Q: Here is the target, a NIPSNAP domain-containing protein from Streptomyces: MYLVHVHLRAHPRGHALPDWTAAAVAGRGAEFTGFEHVSVHRNPASGPTVGIFLRARSLEEAEAAAERLWRRSCSAHPSLRDWEFRSAEVPLIALEYHPWLAE

And here is the starting design, an 87-residue minibinder: MSEKEYEEQVKELFELMIKLNEELAKAKSYEEAYEILLRTKAEVKRKIAEYEKRRGEYAKLLKEMYETMLMIVLALISLIEFRAAQQ

Modelled complex:
């Protein structure tokens, strides 16, 4: 299982991501094979960030799937487009998969 | 902060990440993993606050690296809380 950070640009007017952002992403995530969970970090100093937990065959596949999931969420909720997509990255100091995360 | 001090502080960060990974691998339950993550969260927040008080590019870089670690820790806490709610 991979954790992917979707890094967003700050809102042009400084708004934090809506409180419903995690639910919106999870709603579209149900359509994705391997989606597990989403966490939203509304105002970190490095910009708004959405953490997406995905099962995938590779890091590149996980990053691509996380980007697609975010774009689908923006299509379903157009106001999310105000937070411009920057990147989808597995963090360089990310933890390895642990057995207790498998169930 | 000097370049030598910066390199020592970066090593400290990586040692903390390695320690977290080792502790999580040994955890036998979500409760143990949760406790490990809460302790790590507190330590990472302390480091962020420490570097926020300092000036210079090196302190800014260290703060940003610890903020990345904090986002990882918070995501894992969120996952555990979600799975605990399903049980």
């Amino acid at each position: 299982m991979y954790l992917v950070h979707v890094h967003l640009r700050a809102h042009p007017r400084g708004h934090a991501l809506p409180d419903w952002t995690a639910a919106a992403v999870a709603g579209r995530g149900a359509e994705f094979t391997g989606f597990e969970h989403v966490s939203v970090h509304r105002n970190p100093a490095s910009g708004p960030t959405v953490g997406i937990f995905l099962r995938a065959r590779s890091l590149e596949e996980a990053e691509a799937a996380a980007e697609r999931l975010w774009r689908r969420s923006c299509s379903a909720h157009p106001s999310l487009r105000d937070w411009e997509f920057r990147s989808a990255e597995v963090p360089l100091i990310a933890l390895e998969y642990h057995p207790w995360l498998a169930e | 902060m000097s370049e030598k001090e910066y390199e020592e502080q970066v090593k400290e960060l990586f040692e903390l990440m390695i320690k977290l990974n080792e502790e999580l691998a040994k955890a036998k339950s979500y409760e143990e993993a949760y406790e490990i993550l809460l302790r790590t969260k507190a330590e990472v927040k302390r480091k962020i606050a420490e570097y926020e008080k300092r000036r210079g590019e090196y302190a800014k870089l260290l703060k940003e690296m610890y903020e990345t670690m904090l986002m990882i820790v918070l995501a894992l806490i969120s996952l555990i809380e979600f799975r605990a709610a399903q049980q």

Where do they meet?

A: The binder's third helix lies across target strands bearing Leu3, His5, His37, Ser39, His41 and Phe53. Its first two helices reach a target loop containing Ile93, His98 and Trp100. Every structure and binding effect here is computed, not measured.

Q: Does Phe82Asn make the binder stick better?

A: No, predicted binding is worse. Phe82, on the third helix, rests against target His37; with asparagine, no reliable pose emerges. A small polar amide probably covers the histidine ring poorly.

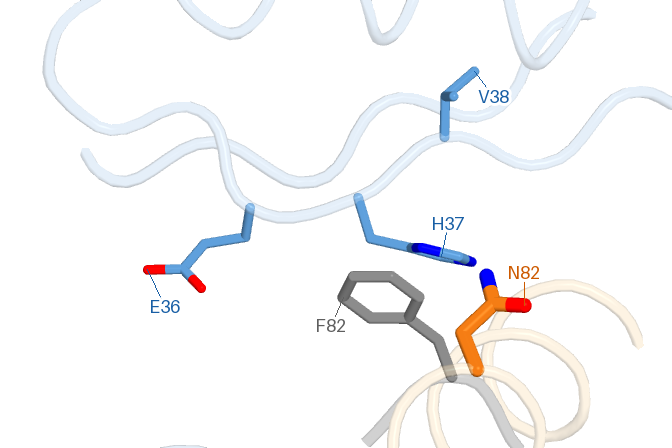
Phe82Asn, overlaid on the earlier pose, near target Glu36, His37 and Val38, with old side chains gray, new ones orange and target residues blue. In every panel, a dashed line is a polar contact in that particular model; the text follows the consensus of the predictions, so the two can differ.

Q: Is Ala33Met an upgrade?

A: Yes, a large predicted upgrade, and it becomes the running best. Ala33, on the second helix, touches target Trp100, while methionine finds no lasting partner. The binder shifts: its Leu13 and Met69 gain target Ile93, its Asn21 and Leu24 lose target His98, and its Tyr30 loses Trp100. The benefit may come from this repositioning.

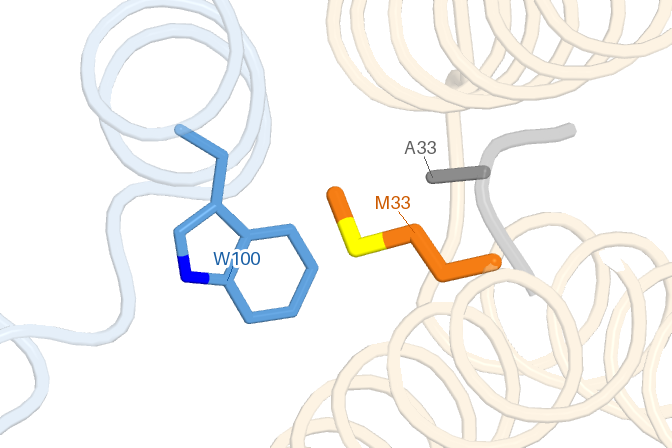
Ala33Met beside target Trp100.

Q: Should Glu67Gln/Ser78Asn go into affinity maturation?

A: No, it seems to undermine predicted binding severely. On the third helix, Glu67 only grazes target Ala45, whereas Ser78 hydrogen-bonds to target His37. The variant has no dependable pose. Asparagine may crowd the strand, but either mutation could be responsible.

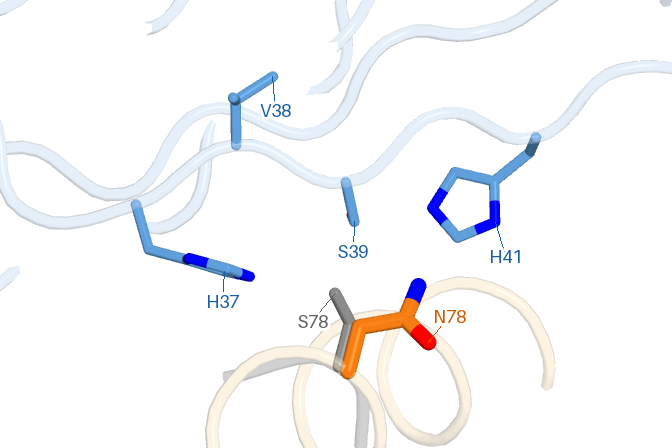
Ser78Asn, overlaid on the earlier pose, near target His37, Val38, Ser39 and His41.

Q: If built, would Met69Phe/Ala75Asp beat the running best?

A: Most likely, and by a wide predicted margin, so both mutations carry forward. Phe69 touches target Ile93 as methionine does. Asp75, midway along the third helix, keeps alanine's contacts with target Leu3 and Phe53 and adds hydrogen bonds to His5, Ser39 and His41. Those polar side chains plausibly welcome a carboxylate, though this step cannot divide the credit. Binder Asn21 also regains its bond to target His98.

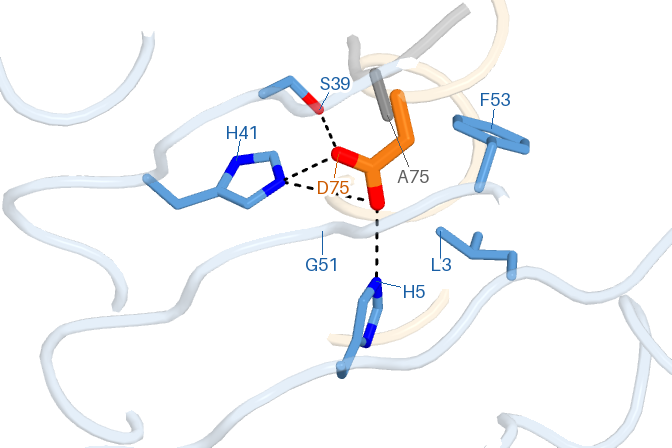
Ala75Asp among target Leu3, His5, Ser39, His41 and Phe53.

Q: Does Met71Tyr tighten binding?

A: No, it is predicted to weaken it. Met71, on the third helix, nestles among target His5, His41, Pro44 and Thr49; tyrosine keeps only His41 and Thr49. A flexible chain apparently fits this hollow better than a rigid ring.

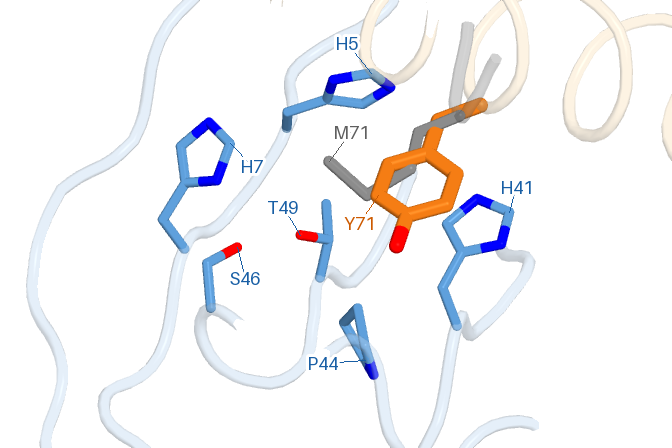
Met71Tyr near target His5, His41, Pro44 and Thr49.

Q: Would Ser78Gly/Phe82Val be an upgrade?

A: More of a predicted sidegrade, so the running best stays. Glycine gives up serine's hydrogen bonding to target His37, while valine still leans on that histidine. Binder Asp75 loses its bond to target Ser39, and binder Leu24 and Ile80 leave target Trp100. These contacts look dispensable here.

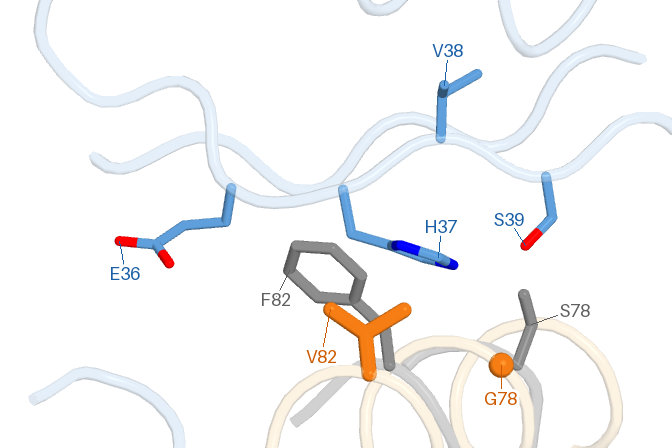
Ser78Gly/Phe82Val beside target Glu36, His37, Val38 and Ser39.

Q: Does Ile72Val/Asp75Ala belong in affinity maturation?

A: No, computed binding falls sharply. At position 72 on the third helix, valine keeps target Leu3 and Pro91 but loses isoleucine's reach to Ile93. Alanine removes the hydrogen bonds to target His5, Ser39 and His41. With binder Phe69 still present, this suggests the aspartate matters, although valine may share the blame.

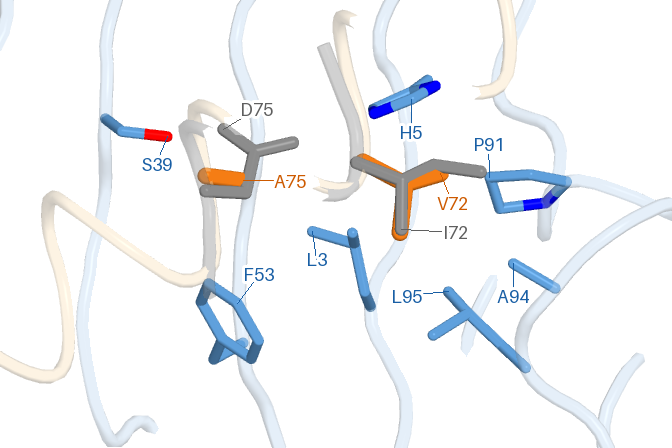
Ile72Val/Asp75Ala near target Leu3, His5, Ser39, Phe53 and Pro91.

Q: Would an Ile80Leu/Phe82Tyr variant outdo the running best?

A: Probably not; they are predicted to be even, and the pair is left out. Near the third helix's end, leucine meets target Trp100 as isoleucine does, and tyrosine keeps target His37 while adding Glu36. Both preserve much of the original chemistry, though binder Asn21 and Leu24 lose contacts with the target loop.

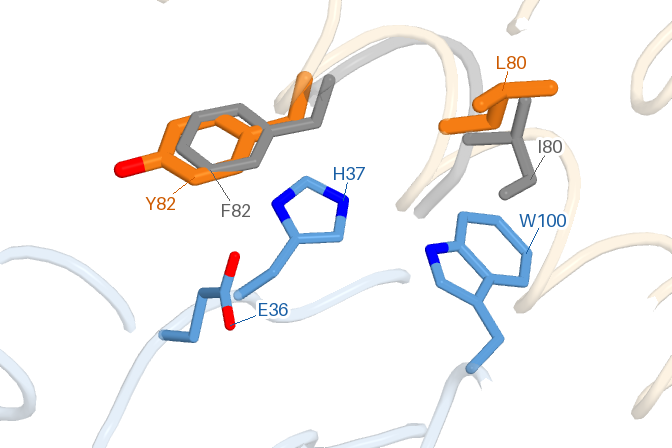
Ile80Leu/Phe82Tyr with target Glu36, His37 and Trp100.

Q: Does Ala25Tyr/Asp75Glu help the binder stick?

A: No, modelled binding is worse. On the first helix, Ala25 brushes target Trp100, whereas tyrosine lies against Pro99. Glutamate keeps the bonds to target His5 and His41, but Ser39 bonds to binder Ser78 instead, and binder Leu74 leaves His41. The longer acid may fit less snugly, though tyrosine could also contribute.

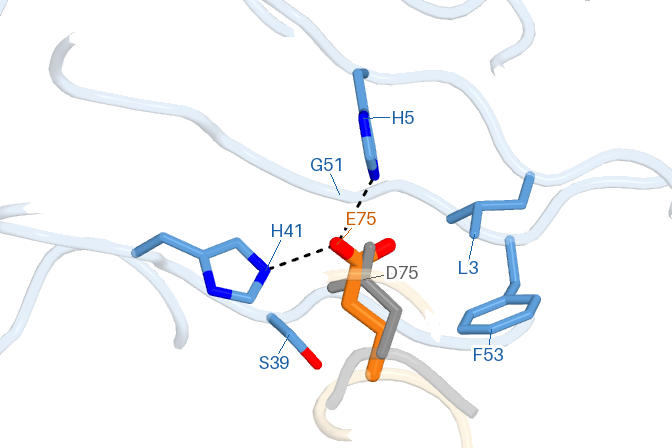
Asp75Glu among target His5, Ser39, His41 and Phe53.

Q: Is Asp75Arg/Ser78Leu an upgrade?

A: No, a steep predicted downgrade. Both original residues hydrogen-bond to the target strands, and the variant cannot be placed with confidence. Arginine brings length and the opposite charge to the histidine-lined site, while leucine adds nonpolar bulk by target His37. Either might disrupt docking.

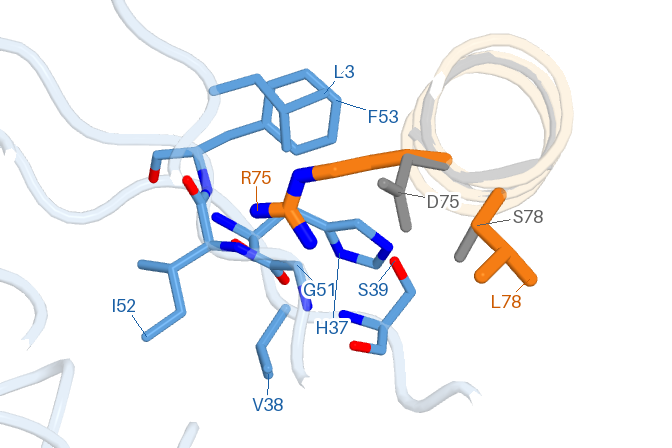
Asp75Arg/Ser78Leu, overlaid on the earlier pose, near target His37, Ser39 and Phe53.

Q: Should Leu20Phe/Met71Asn enter affinity maturation?

A: No, it seems to reduce predicted binding. Position 20, on the first helix, has no stable target contact with either side chain. Asn71 retains target His41 but loses His5, Pro44 and Thr49, so it probably underfills the hollow that methionine occupies.

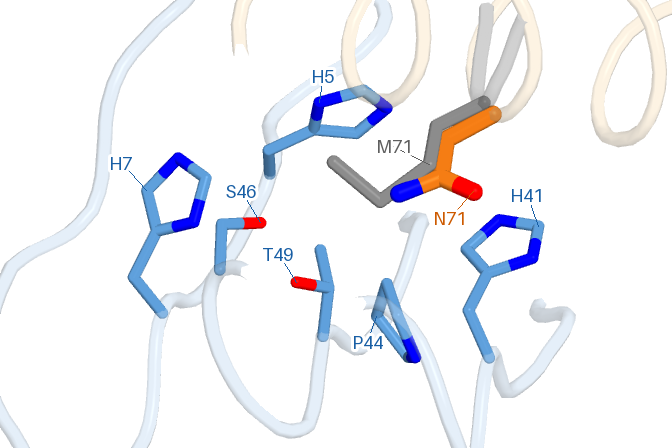
Met71Asn near target His5, His41, Pro44 and Thr49.

Q: Assuming Glu67Leu/Asp75Tyr were built, would it beat the running best?

A: Probably not; it is expected to fall far short. No convincing pose remains. Since Glu67 only skims target Ala45, the likelier cause is a bulky ring replacing the compact acid bonded to target His5, Ser39 and His41.

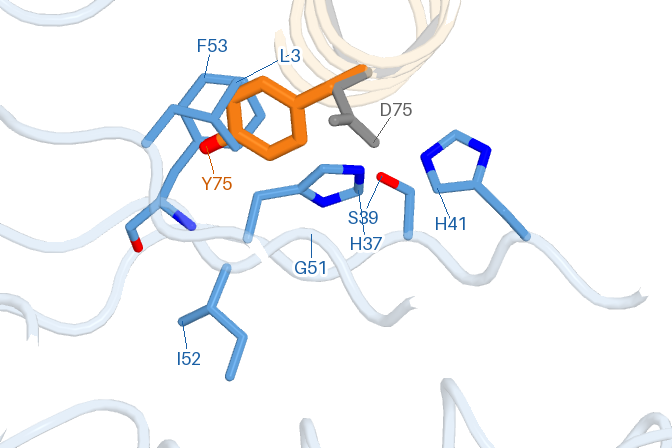
Asp75Tyr, overlaid on the earlier pose, near target Leu3, Ser39, His41 and Phe53.

Q: Does Ser78Met/Phe82Lys make the binder hold on better?

A: No, predicted binding is much worse. Methionine trades serine's hydrogen bonding to target His37 for contact with Ser39, and lysine still touches His37. Since glycine is tolerated at 78, added bulk is a likelier problem than lost bonding, though lysine's charge may also hurt.

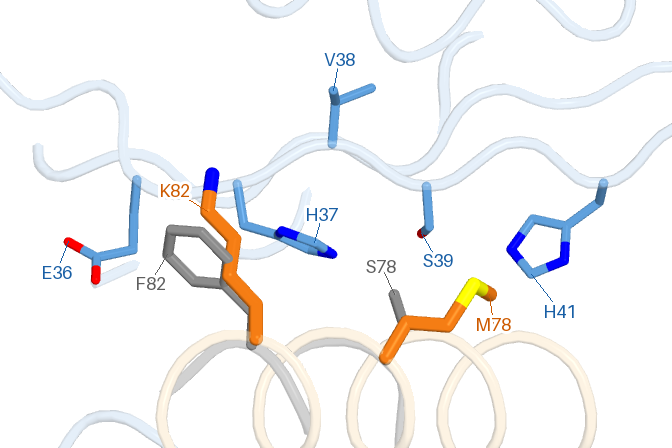
Ser78Met/Phe82Lys beside target Glu36, His37, Ser39 and His41.

Q: Does Met71Thr/Ile72Gln count as an upgrade?

A: No, a predicted downgrade. Threonine keeps target His5 and His41 but misses Pro44 and Thr49. Glutamine keeps target Leu3 and Pro91 and exchanges Ile93 for Leu92 and Leu95. Both the shorter reach and an amide among nonpolar neighbors could cost binding.

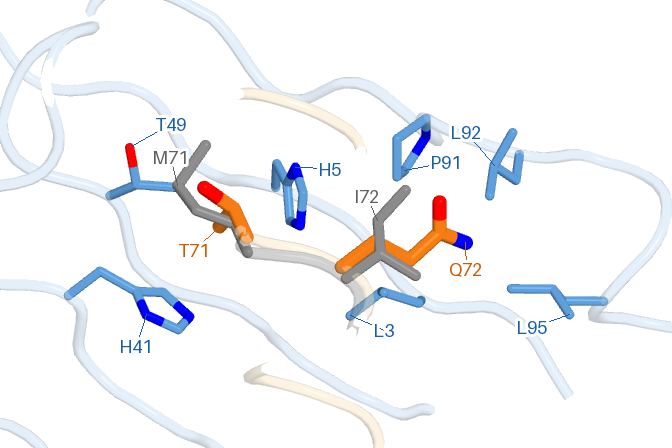
Met71Thr/Ile72Gln near target Leu3, His5, His41, Pro91, Leu92 and Leu95.

Q: Is Asp75Ser/Leu76Arg one for affinity maturation?

A: No, it seems to damage predicted binding badly, leaving no trustworthy pose. Serine probably cannot span aspartate's polar partners. Leu76 sits against target Phe53 and Trp100, where arginine would bring charge into a hydrophobic patch.

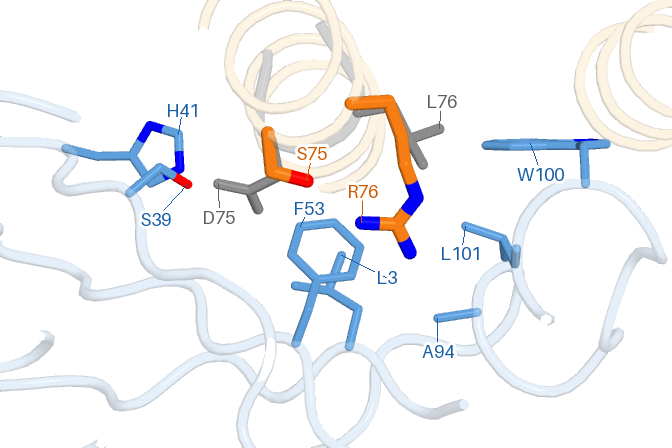
Asp75Ser/Leu76Arg, overlaid on the earlier pose, near target Ser39, His41, Phe53 and Trp100.

Q: If made, would Glu43Lys/Leu79Met surpass the running best?

A: Most likely, yes; predicted binding improves and both mutations carry forward. Position 43, on the second helix, makes no steady target contact before or after. Met79, on the third, keeps leucine's contacts with target His37 and Phe53, adds Met1 and Trp100, and gains a backbone hydrogen bond with His37. Binder Met17 and Ile18 also reach target Leu92 and Ile93, respectively, and binder Asn21 switches from target His98 to the Glu96 backbone. Methionine's reach is a plausible explanation, but lysine's part is unresolved.

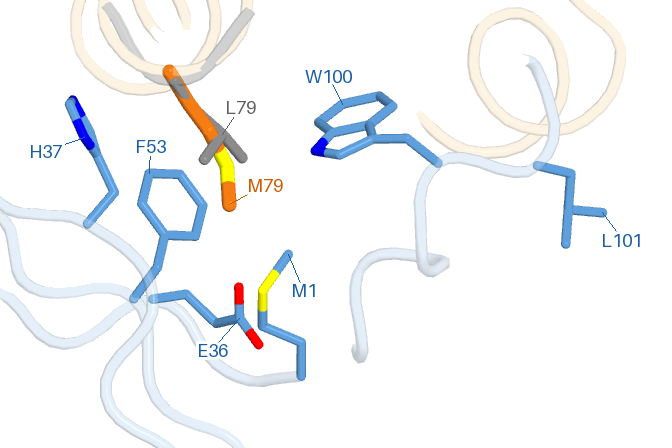
Leu79Met among target Met1, His37, Phe53 and Trp100.

Q: Does Arg83Ala improve the binder's grip?

A: No, it loosens the predicted grip. Arg83, late in the third helix, lies against target Trp100, which alanine cannot reach. The binder shifts, and its Met17, Ile18 and Asn21 lose their newly gained loop contacts. The long side chain may brace the whole arrangement.

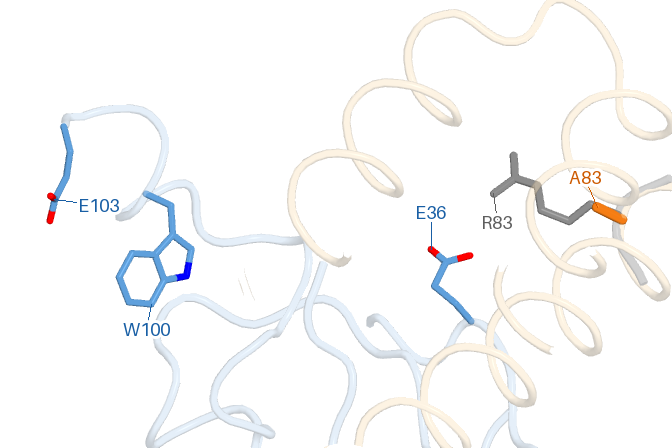
Arg83Ala near target Glu36, Trp100 and Glu103.

Q: Is Phe14Leu/Met71Tyr an upgrade?

A: No, a major predicted downgrade. On the first helix, leucine loses phenylalanine's contact with target Ile93, and Tyr71 again misses target His5 and Pro44. The pose moves, parting binder Met17, Ile18 and Asn21 from target Leu92, Ile93 and Tyr97. Tyrosine alone is unfavorable in an earlier step, and leucine may compound that.

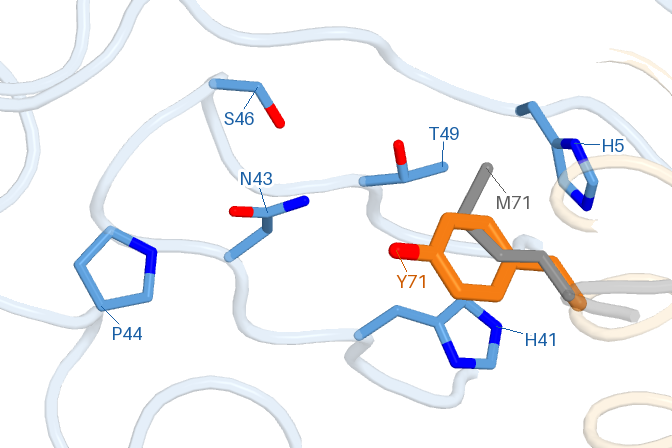
Met71Tyr beside target His5, His41, Pro44 and Thr49.

Q: Which design comes out best?

A: The one carrying Ala33Met/Glu43Lys/Met69Phe/Ala75Asp/Leu79Met. It has a confidently modelled interface, where its Met33 now touches target Trp100, and is predicted to bind far better than the start: MSEKEYEEQVKELFELMIKLNEELAKAKSYEEMYEILLRTKAKVKRKIAEYEKRRGEYAKLLKEMYETFLMIVLDLISMIEFRAAQQ

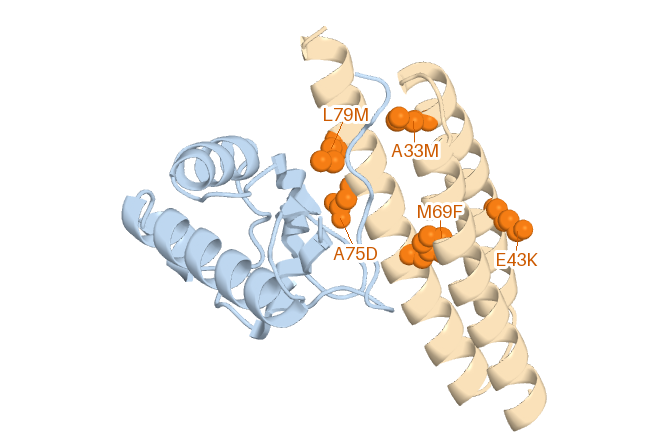
The final complex, with the target pale blue, the binder pale orange and side chains differing from the start as orange spheres.

Q: What does this target want from a binder?

A: The predictions favor a third helix that matches both the polar and nonpolar parts of the strands. At its center is binder Asp75, a short acid bonding to target His5, Ser39 and His41. Around it, binder Met71 offers a flexible chain to the hollow by target Pro44 and Thr49, while binder Ile72, Leu76 and Met79 cover the hydrophobic surface around target Leu3 and Phi53's ring, that is, Phe53. Beside target His37, they favor a small residue at binder position 78 and an aromatic one or valine at 82.

Along the target loop, the favored design sets its Phe14, Met17 and Ile18 against the patch around Ile93, and its Met33, Ile80 and Arg83 against Trp100.

The predictions argue most directly against Tyr71, Asn82 and Ala83 in the binder, each unfavorable alone. Replacing Asp75, enlarging Ser78, shortening Met71 or putting polar residues at 72 or 76 also fares poorly, though that evidence comes from paired mutations.